Scientist: The site on this FtsK domain-containing protein mixes exposed methionines and leucines with charged side chains, many of them acidic. How does a nanobody cover the greasy part while satisfying the polar groups around it?

The target is: MPEPSTEGIAVGLSETDLGPARLQLFGADPHLLVFGDSETGKTNTLRVITAQLIRVREPEDLGIVVIDYRRTLLGAVPDEYQMAYCSTRTATETMSTELARLITDRLPPSNLTAEQLRGRSWWQGPEMVVVVDDYDMVATSAGNPLLSLVELLPYGRDVGLHLILARRAGGASRALFDPLLQRLGDLATAGLLHSGSRGEGPLACGVPATRLPAGRAIWARHTARSGPF

The starting nanobody is: QVQLQESGGGLVQAGGSLRLSCAASRSLDSFRRMNWYRQPPGMQRELVATIDLVGVADYADSVKGRFTISRDRARNTVYLQMNSLKPEDTGVYYCNAVRAYRRGEEPYNYWGQGTQVTVSS

A model of the two together, with the target as the first chain:
């Protein structure tokens, strides 16, 4: 994998120019969606992203929460970075509630200067990255243990909350009624689209999945936005 | 500086219960992890239970099902409920807190003074 840089973390190599495809996770792109059918490379993508995060942040500045019901990510996060490892619904719901409480305390008060907002000086603590494998097993008709995070996602960069969520492409069109996926869609969340059926329609940034070789993905990004950066 | 104060140790018959407390001088949100360790007589200190920043607990195999770690944020206190105690649970129990983020020259972790637990047969 390419080296991390101040321009973001590498999520793969572009076919067009063989340079790294980069995500500004701690900047403009606070979250990531990963779609694909079974055995298309989603879990390996999560492993690669995790390795990149660990290279750019010290343990005191980065906490990783792993939601991994199938235990395919065991050992992916070193103990000093791992804030929680959740392989059951009960553990995930407990984690989500406590994380939401912690992150809510980071919401900016109304009287901050522009300098204080840029510096995030009103809170201290690690960036919190929640890595979700097999989201289709986590959010089901029986409920969604991650709902307490939904209202915090728009503040992700300001409060140090990041969601990296992998889901199978099959059935994703129905899953777009899921409140968490809807919120990520409203935020124009970037996506890595591994092999999947085009029939599921747009999955990230208006881009559908297509059939691809294993390990290949489409990098779907919202085009650059004007803003006060 | 962080101070950790354990209490609740004592002498108890096998099969009995104790609850240990660890009061912290700083908000529990400032710690990435809170741990209970124990040091049996003549042996090295060993991890017993852990609770992380987001509230997820884990346990050593020798205490699973018998011990429960919990916390009370309002009192900045972490607890270890110890049920079905056995003579091999005898030892000095230490509270340990791992800092959540770098603060100048603060140590990586903090230790309490320990509290003695003695389980008689």

Colleague: Every structure and binding change we discuss comes from computation, not observation. Numbering runs sequentially along each chain, without an antibody scheme.

Scientist: The first round changes the binder's Arg33 to Asn, Asp52 to Trp and Val54 to Tyr.

Colleague: That is predicted to bind worse, with no reliable placement. In the parent, Arg33 in CDR1 forms a salt bridge with target Asp79, while CDR2's Asp52 and Val54 rest on target Met83, Ala84, Met95 and Leu99. Lost charge or aromatic crowding could be responsible.

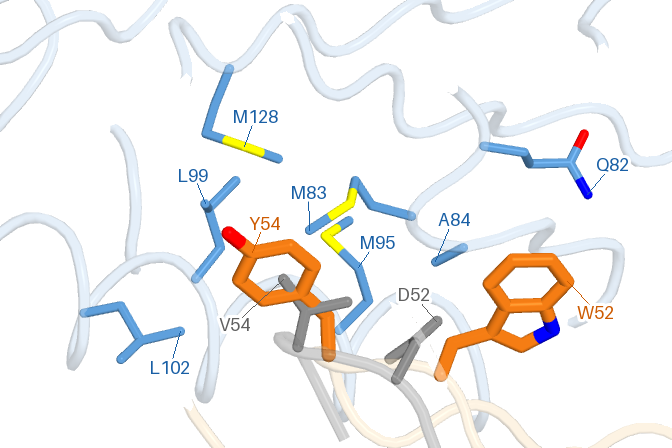
Asp52 to Trp and Val54 to Tyr near target Met83 and Met95, with old side chains gray, new ones orange and target residues blue. Here and below, any dashes link polar atoms that lie close in one sampled model; the discussion ignores those that don't recur across predictions.

Scientist: What about Asp29 to Ala, Arg33 to Tyr and Tyr108 to Trp?

Colleague: Reduced affinity is expected, and the pose is uncertain. The changes remove the charges that pair CDR1's Asp29 with target Arg101 and Arg33 with target Asp79. Tyr108 only grazes the target, but the effects can't be separated.

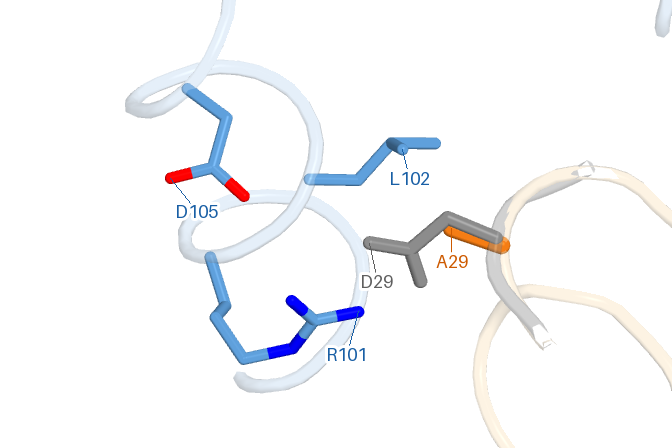
Asp29 to Ala, overlaid on the parent's pose, beside target Arg101, Leu102 and Asp105.

Scientist: And Ala100 to Phe alone, in CDR3?

Colleague: The prediction is worse binding. Alanine just brushes target Glu60 and Pro126. The ring may not fit there, though no dependable structure emerges to confirm that.

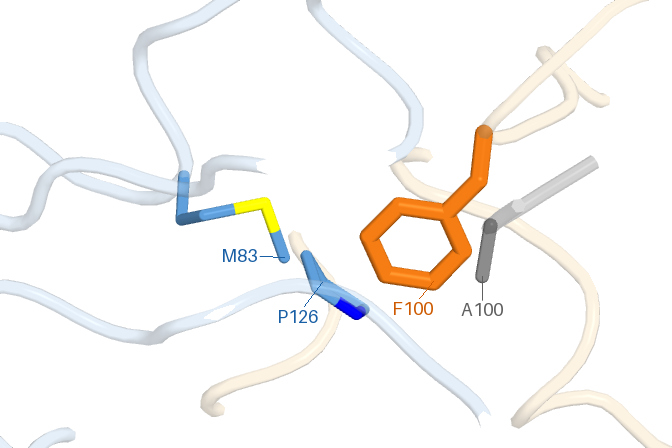
Ala100 to Phe near target Met83 and Pro126.

Scientist: Val56 to Glu, in CDR2?

Colleague: It is expected to reduce affinity, and the binder finds no convincing position. Valine lies against target Ala84 and Met95, a nonpolar surface that probably can't repay the cost of stripping water from a carboxylate.

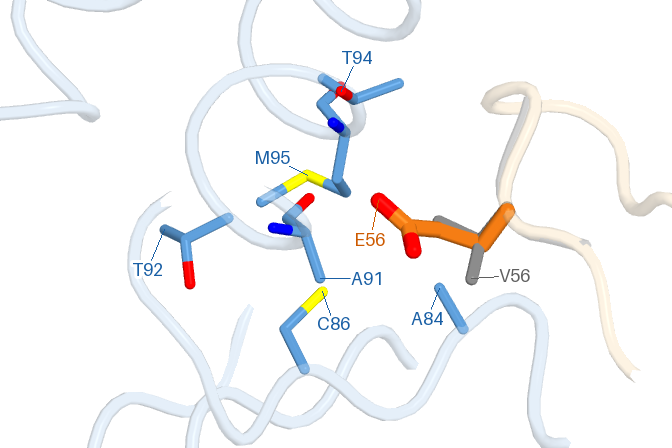
Val56 to Glu, overlaid on the parent's pose, near target Ala84 and Met95.

Scientist: Suppose Val54 goes to Ala, Val56 to Leu and Arg102 to Ala.

Colleague: This variant is predicted to bind worse, its docking unresolved. It reshapes both valines covering target Met95 and removes Arg102's salt bridge to target Glu60. Any of these might matter.

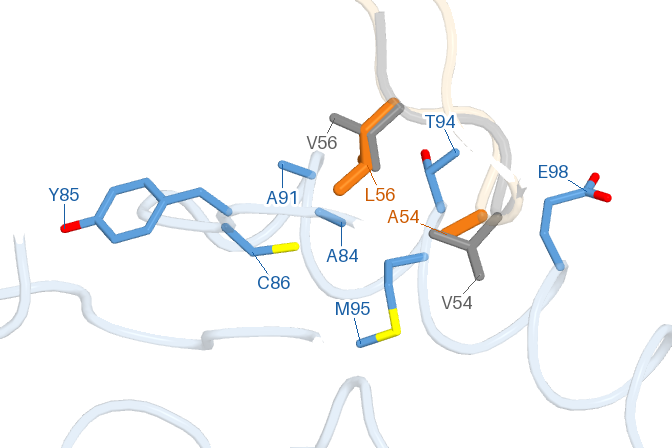
Val54 to Ala and Val56 to Leu, overlaid on the parent's pose, near target Ala84 and Met95.

Scientist: Next come Arg33 to Lys, Ala100 to Pro and Tyr101 to Arg.

Colleague: Together they are expected to enhance affinity, and this becomes the parent. Pro100 settles against target Pro59 and Glu60. Binder residue 101 gives up target Gln124 and Gly125 for a backbone-to-backbone hydrogen bond with Glu60, and binder Arg103 reaches the target's Arg57 backbone. Lys33 makes no lasting contact, and binder Arg99 loses its Glu60 salt bridge. CDR3 seems to reseat itself, but no single change can claim the gain.

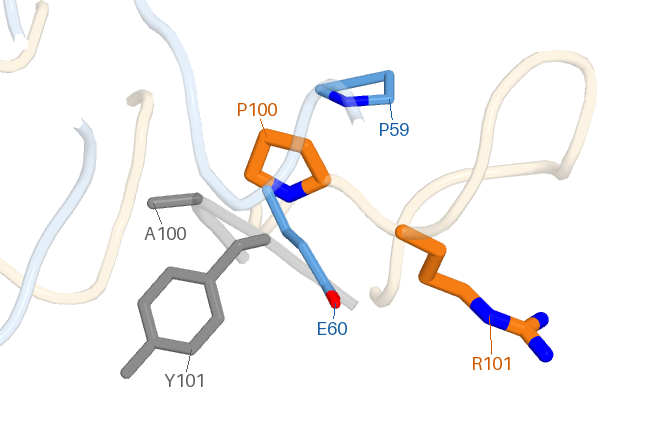
Ala100 to Pro and Tyr101 to Arg beside target Pro59 and Glu60, with the old binder overlaid on the new pose.

Scientist: What does Ser30 to Asp do in CDR1?

Colleague: It is predicted to bind better and is carried forward. Neither residue touches the target consistently, and binder Arg73 slips off target Leu102, so the contacts don't explain the gain.

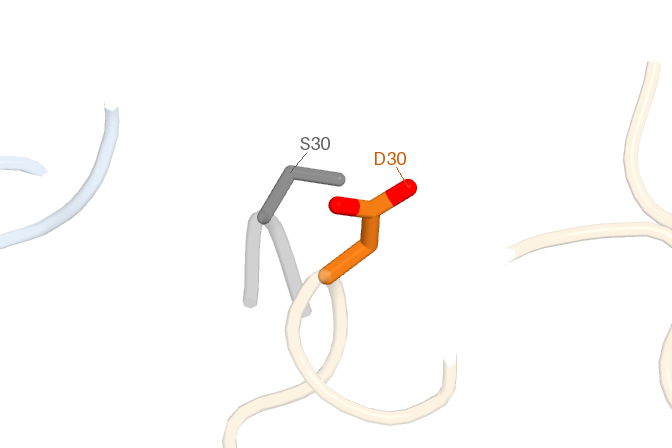
Ser30 to Asp, with no target residue close enough to be drawn.

Scientist: Now the binder's Arg32 to Tyr, Arg101 to Asn and Arg103 to Leu.

Colleague: A large reduction in affinity is expected, with no trustworthy pose. In the parent, Arg32 hydrogen-bonds to the backbone of target Pro59, Leu62 and Glu80, while Arg103 pairs with target Glu58 and bonds to Tyr81. Removing these donors and charges from an acidic region is plausibly costly.

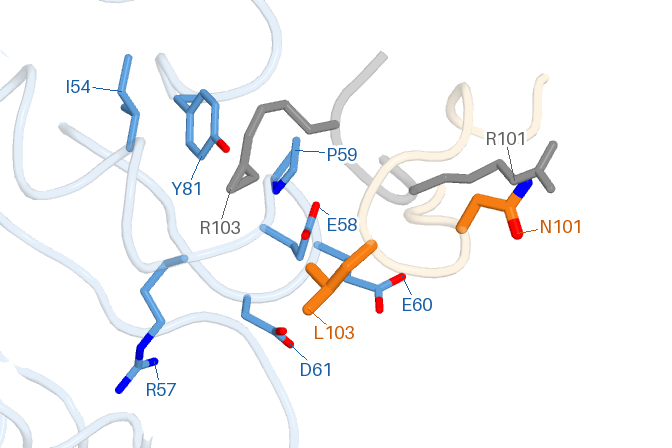
Arg101 to Asn and Arg103 to Leu, overlaid on the parent's pose, near target Glu58, Glu60 and Tyr81.

Scientist: How does Val56 to Phe fare?

Colleague: Worse binding is predicted. The ring keeps valine's partners, target Ala84 and Met95, and adds Cys86, Ala91 and Thr94. The contacts don't account for the loss; touching more surface need not mean fitting it better.

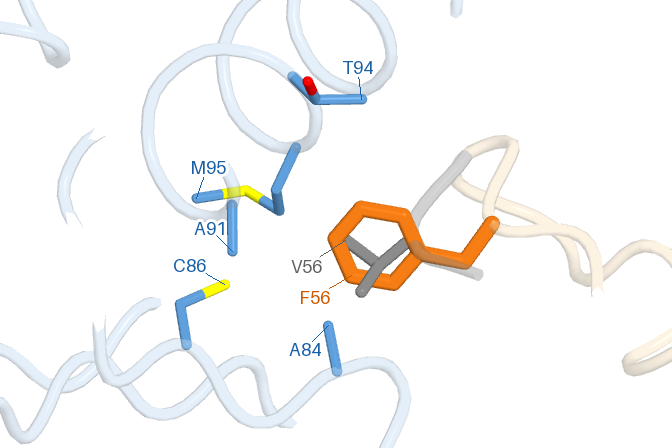
Val56 to Phe among target Ala84, Cys86, Ala91, Thr94 and Met95.

Scientist: And Asp52 to Thr?

Colleague: That is expected to enhance affinity, so it joins the parent. Threonine keeps the packing against target Met83 and adds a hydrogen bond to its backbone, while binder Lys33 gains a salt bridge to target Asp79. A small, neutral hydroxyl group probably suits this partly greasy spot better than a charge.

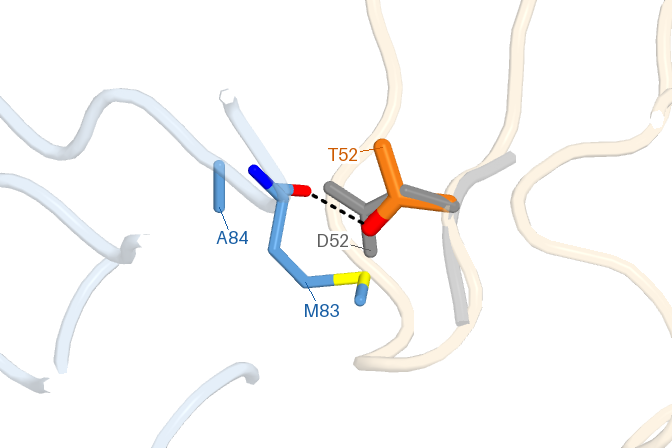
Asp52 to Thr beside target Met83 and Ala84.

Scientist: Take Asp29 to Glu, Arg32 to Leu and Pro100 to Arg.

Colleague: The combination is predicted to bind far worse. Glu29 loses the salt bridge to target Arg101 yet stays near the like-charged Asp105. Leu32 still touches target Met83, but its side chain cannot make arginine's hydrogen bonds. Arg100 trades target Glu60 for Met83, and Lys33 releases Asp79. The lost polar links are a likely cause.

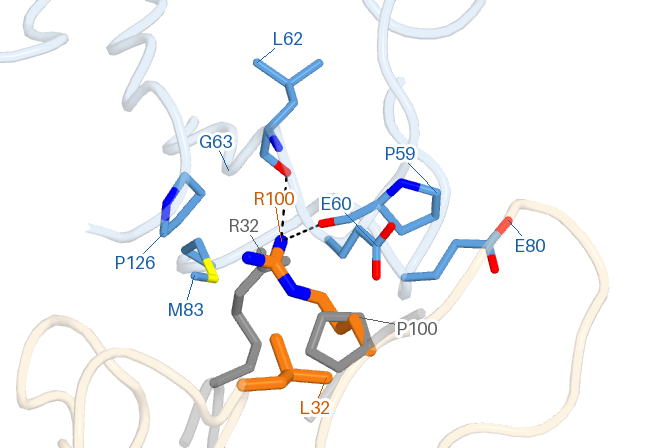
Arg32 to Leu and Pro100 to Arg near target Pro59, Glu60, Glu80 and Met83.

Scientist: What of the binder's Thr52 to Val, Pro100 to Tyr and Arg101 to Leu?

Colleague: Affinity is expected to fall. Valine lacks the hydroxyl and hardly reaches target Met83. Tyr100 hydrogen-bonds to target Glu60 and Asp79, and Leu101 retains the backbone bond to Glu60. Those contacts apparently don't offset the losses, which include binder Asp29 leaving target Leu102 and Val56 leaving Ala84.

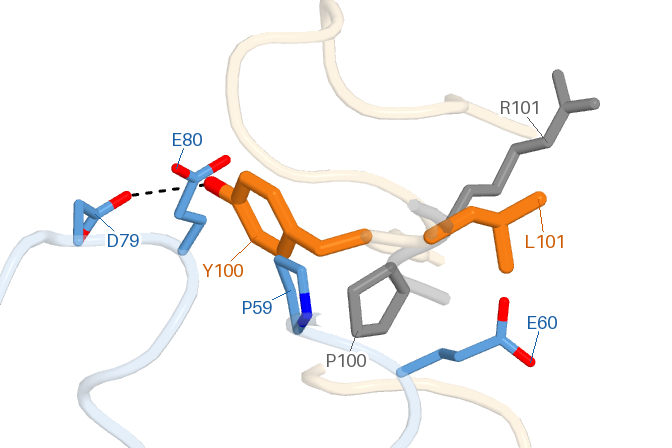
Pro100 to Tyr and Arg101 to Leu near target Pro59, Glu60, Asp79 and Glu80.

Scientist: Then Leu53 to Val, Gly55 to Tyr and Pro100 to Tyr?

Colleague: Much worse binding is the prediction. The shorter Val53 keeps target Met83 but misses Leu102. Tyr55 leans on target Glu98, whose salt bridge with framework Arg71 disappears, perhaps through crowding. Tyr100 leaves target Pro59, lying against Glu60, Met83 and Pro126. The blame can't be apportioned.

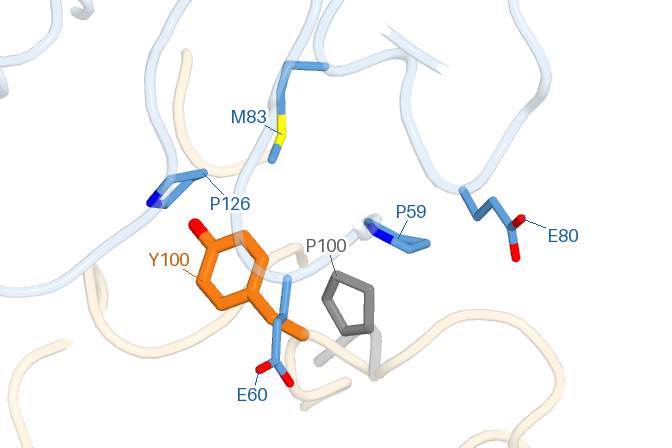
Pro100 to Tyr near target Pro59, Glu60, Met83 and Pro126.

Scientist: How about the binder's Val54 to Ile by itself?

Colleague: It is expected to reduce affinity. Isoleucine meets the same target residues, Met83, Met95 and Leu99, and binder Leu53 gains target Pro126. But Thr52 stops packing on Met83 and Lys33 loses Asp79, suggesting that the extra carbon displaces neighbors.

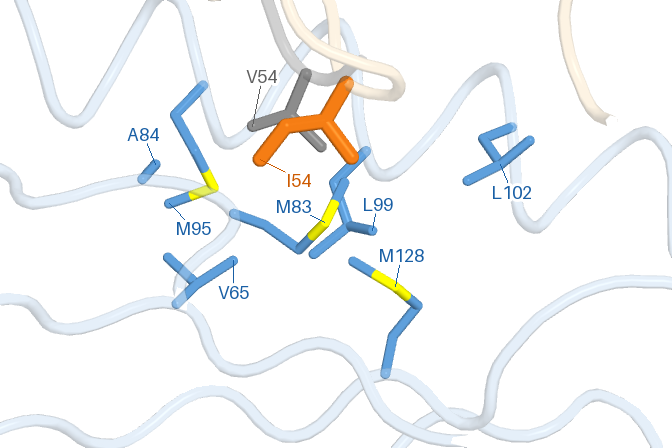
Val54 to Ile among target Met83, Met95 and Leu99.

Scientist: Consider the binder's Asp29 to Pro, Arg101 to Phe and Arg103 to Ile.

Colleague: These are predicted to bind far worse, with no credible arrangement of the complex. Proline cannot pair with target Arg101. Isoleucine cannot reproduce Arg103's Glu58 salt bridge or its hydrogen bonds to target Tyr81 and the Ile54 and Arg57 backbone. Polar anchoring probably suffers in both loops.

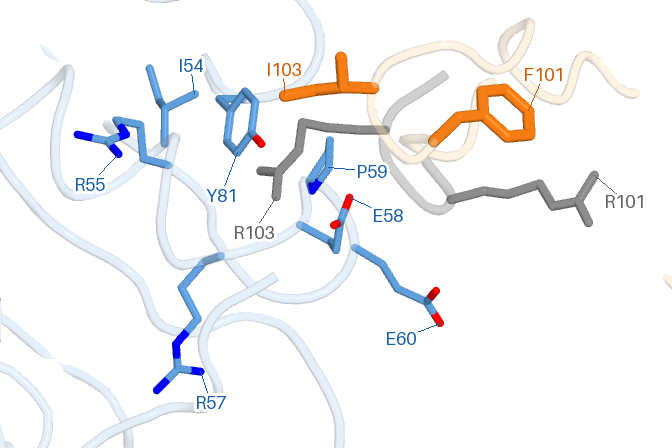
Arg101 to Phe and Arg103 to Ile near target Arg57, Glu58, Glu60 and Tyr81.

Scientist: And just Pro100 to Val?

Colleague: Lower affinity is expected. Valine holds target Pro59 but lets go of Glu60. Proline's ring may both fit this surface and restrain CDR3 in a useful shape.

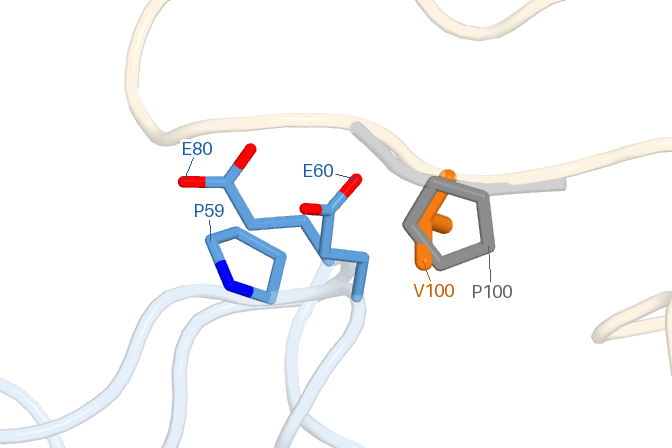
Pro100 to Val beside target Pro59, Glu60 and Glu80.

Scientist: What happens with Gly55 to Ala?

Colleague: Predicted binding is essentially unchanged, so the parent keeps glycine. Glycine skims target Thr94 and Glu98, and the added methyl rests on Glu98 without evident benefit.

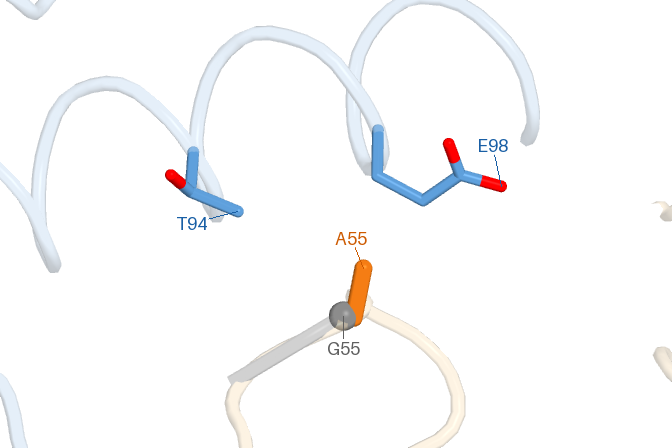
Gly55 to Ala beside target Thr94 and Glu98.

Scientist: Which design comes out best overall?

Colleague: The one carrying Asp30, Lys33, Thr52, Pro100 and Arg101. It is predicted to bind far better than the start, with a confidently modelled interface.

Its sequence is: QVQLQESGGGLVQAGGSLRLSCAASRSLDDFRKMNWYRQPPGMQRELVATITLVGVADYADSVKGRFTISRDRARNTVYLQMNSLKPEDTGVYYCNAVRPRRRGEEPYNYWGQGTQVTVSS

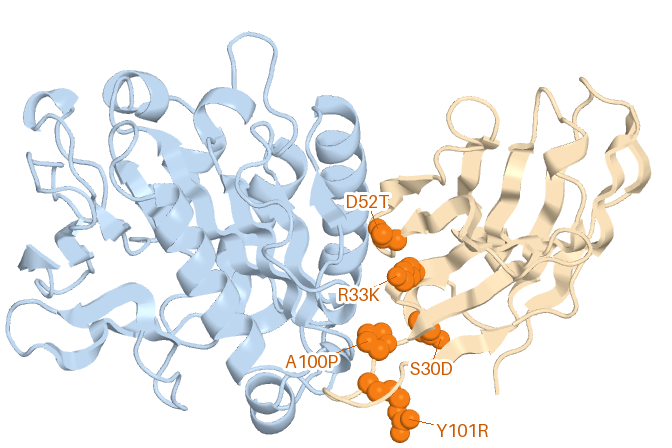
The final complex, with the target pale blue, the binder pale orange and side chains that differ from the start as orange spheres.

Scientist: So what does this target want from a binder?

Colleague: The predictions favor modest nonpolar side chains, binder Leu53, Val54 and Val56, over the target's Met83, Met95, Leu99 and Leu102, with Thr52 bonding to the Met83 backbone. In CDR3 they favor Pro100 against target Pro59 and Glu60.

Around these, the preferred design matches charges: binder Asp29 with target Arg101, Lys33 with Asp79, Arg71 and Arg73 with Glu98, and Arg103 with Glu58. Binder Arg32 and Arg103 also bond to the target's backbone, though neither is changed alone. Asp30 is favored for unexplained reasons.

The predictions argue against extra bulk at binder positions 54 and 56, an acid at 56, an aromatic ring at 100, and combinations that strip away those arginine anchors.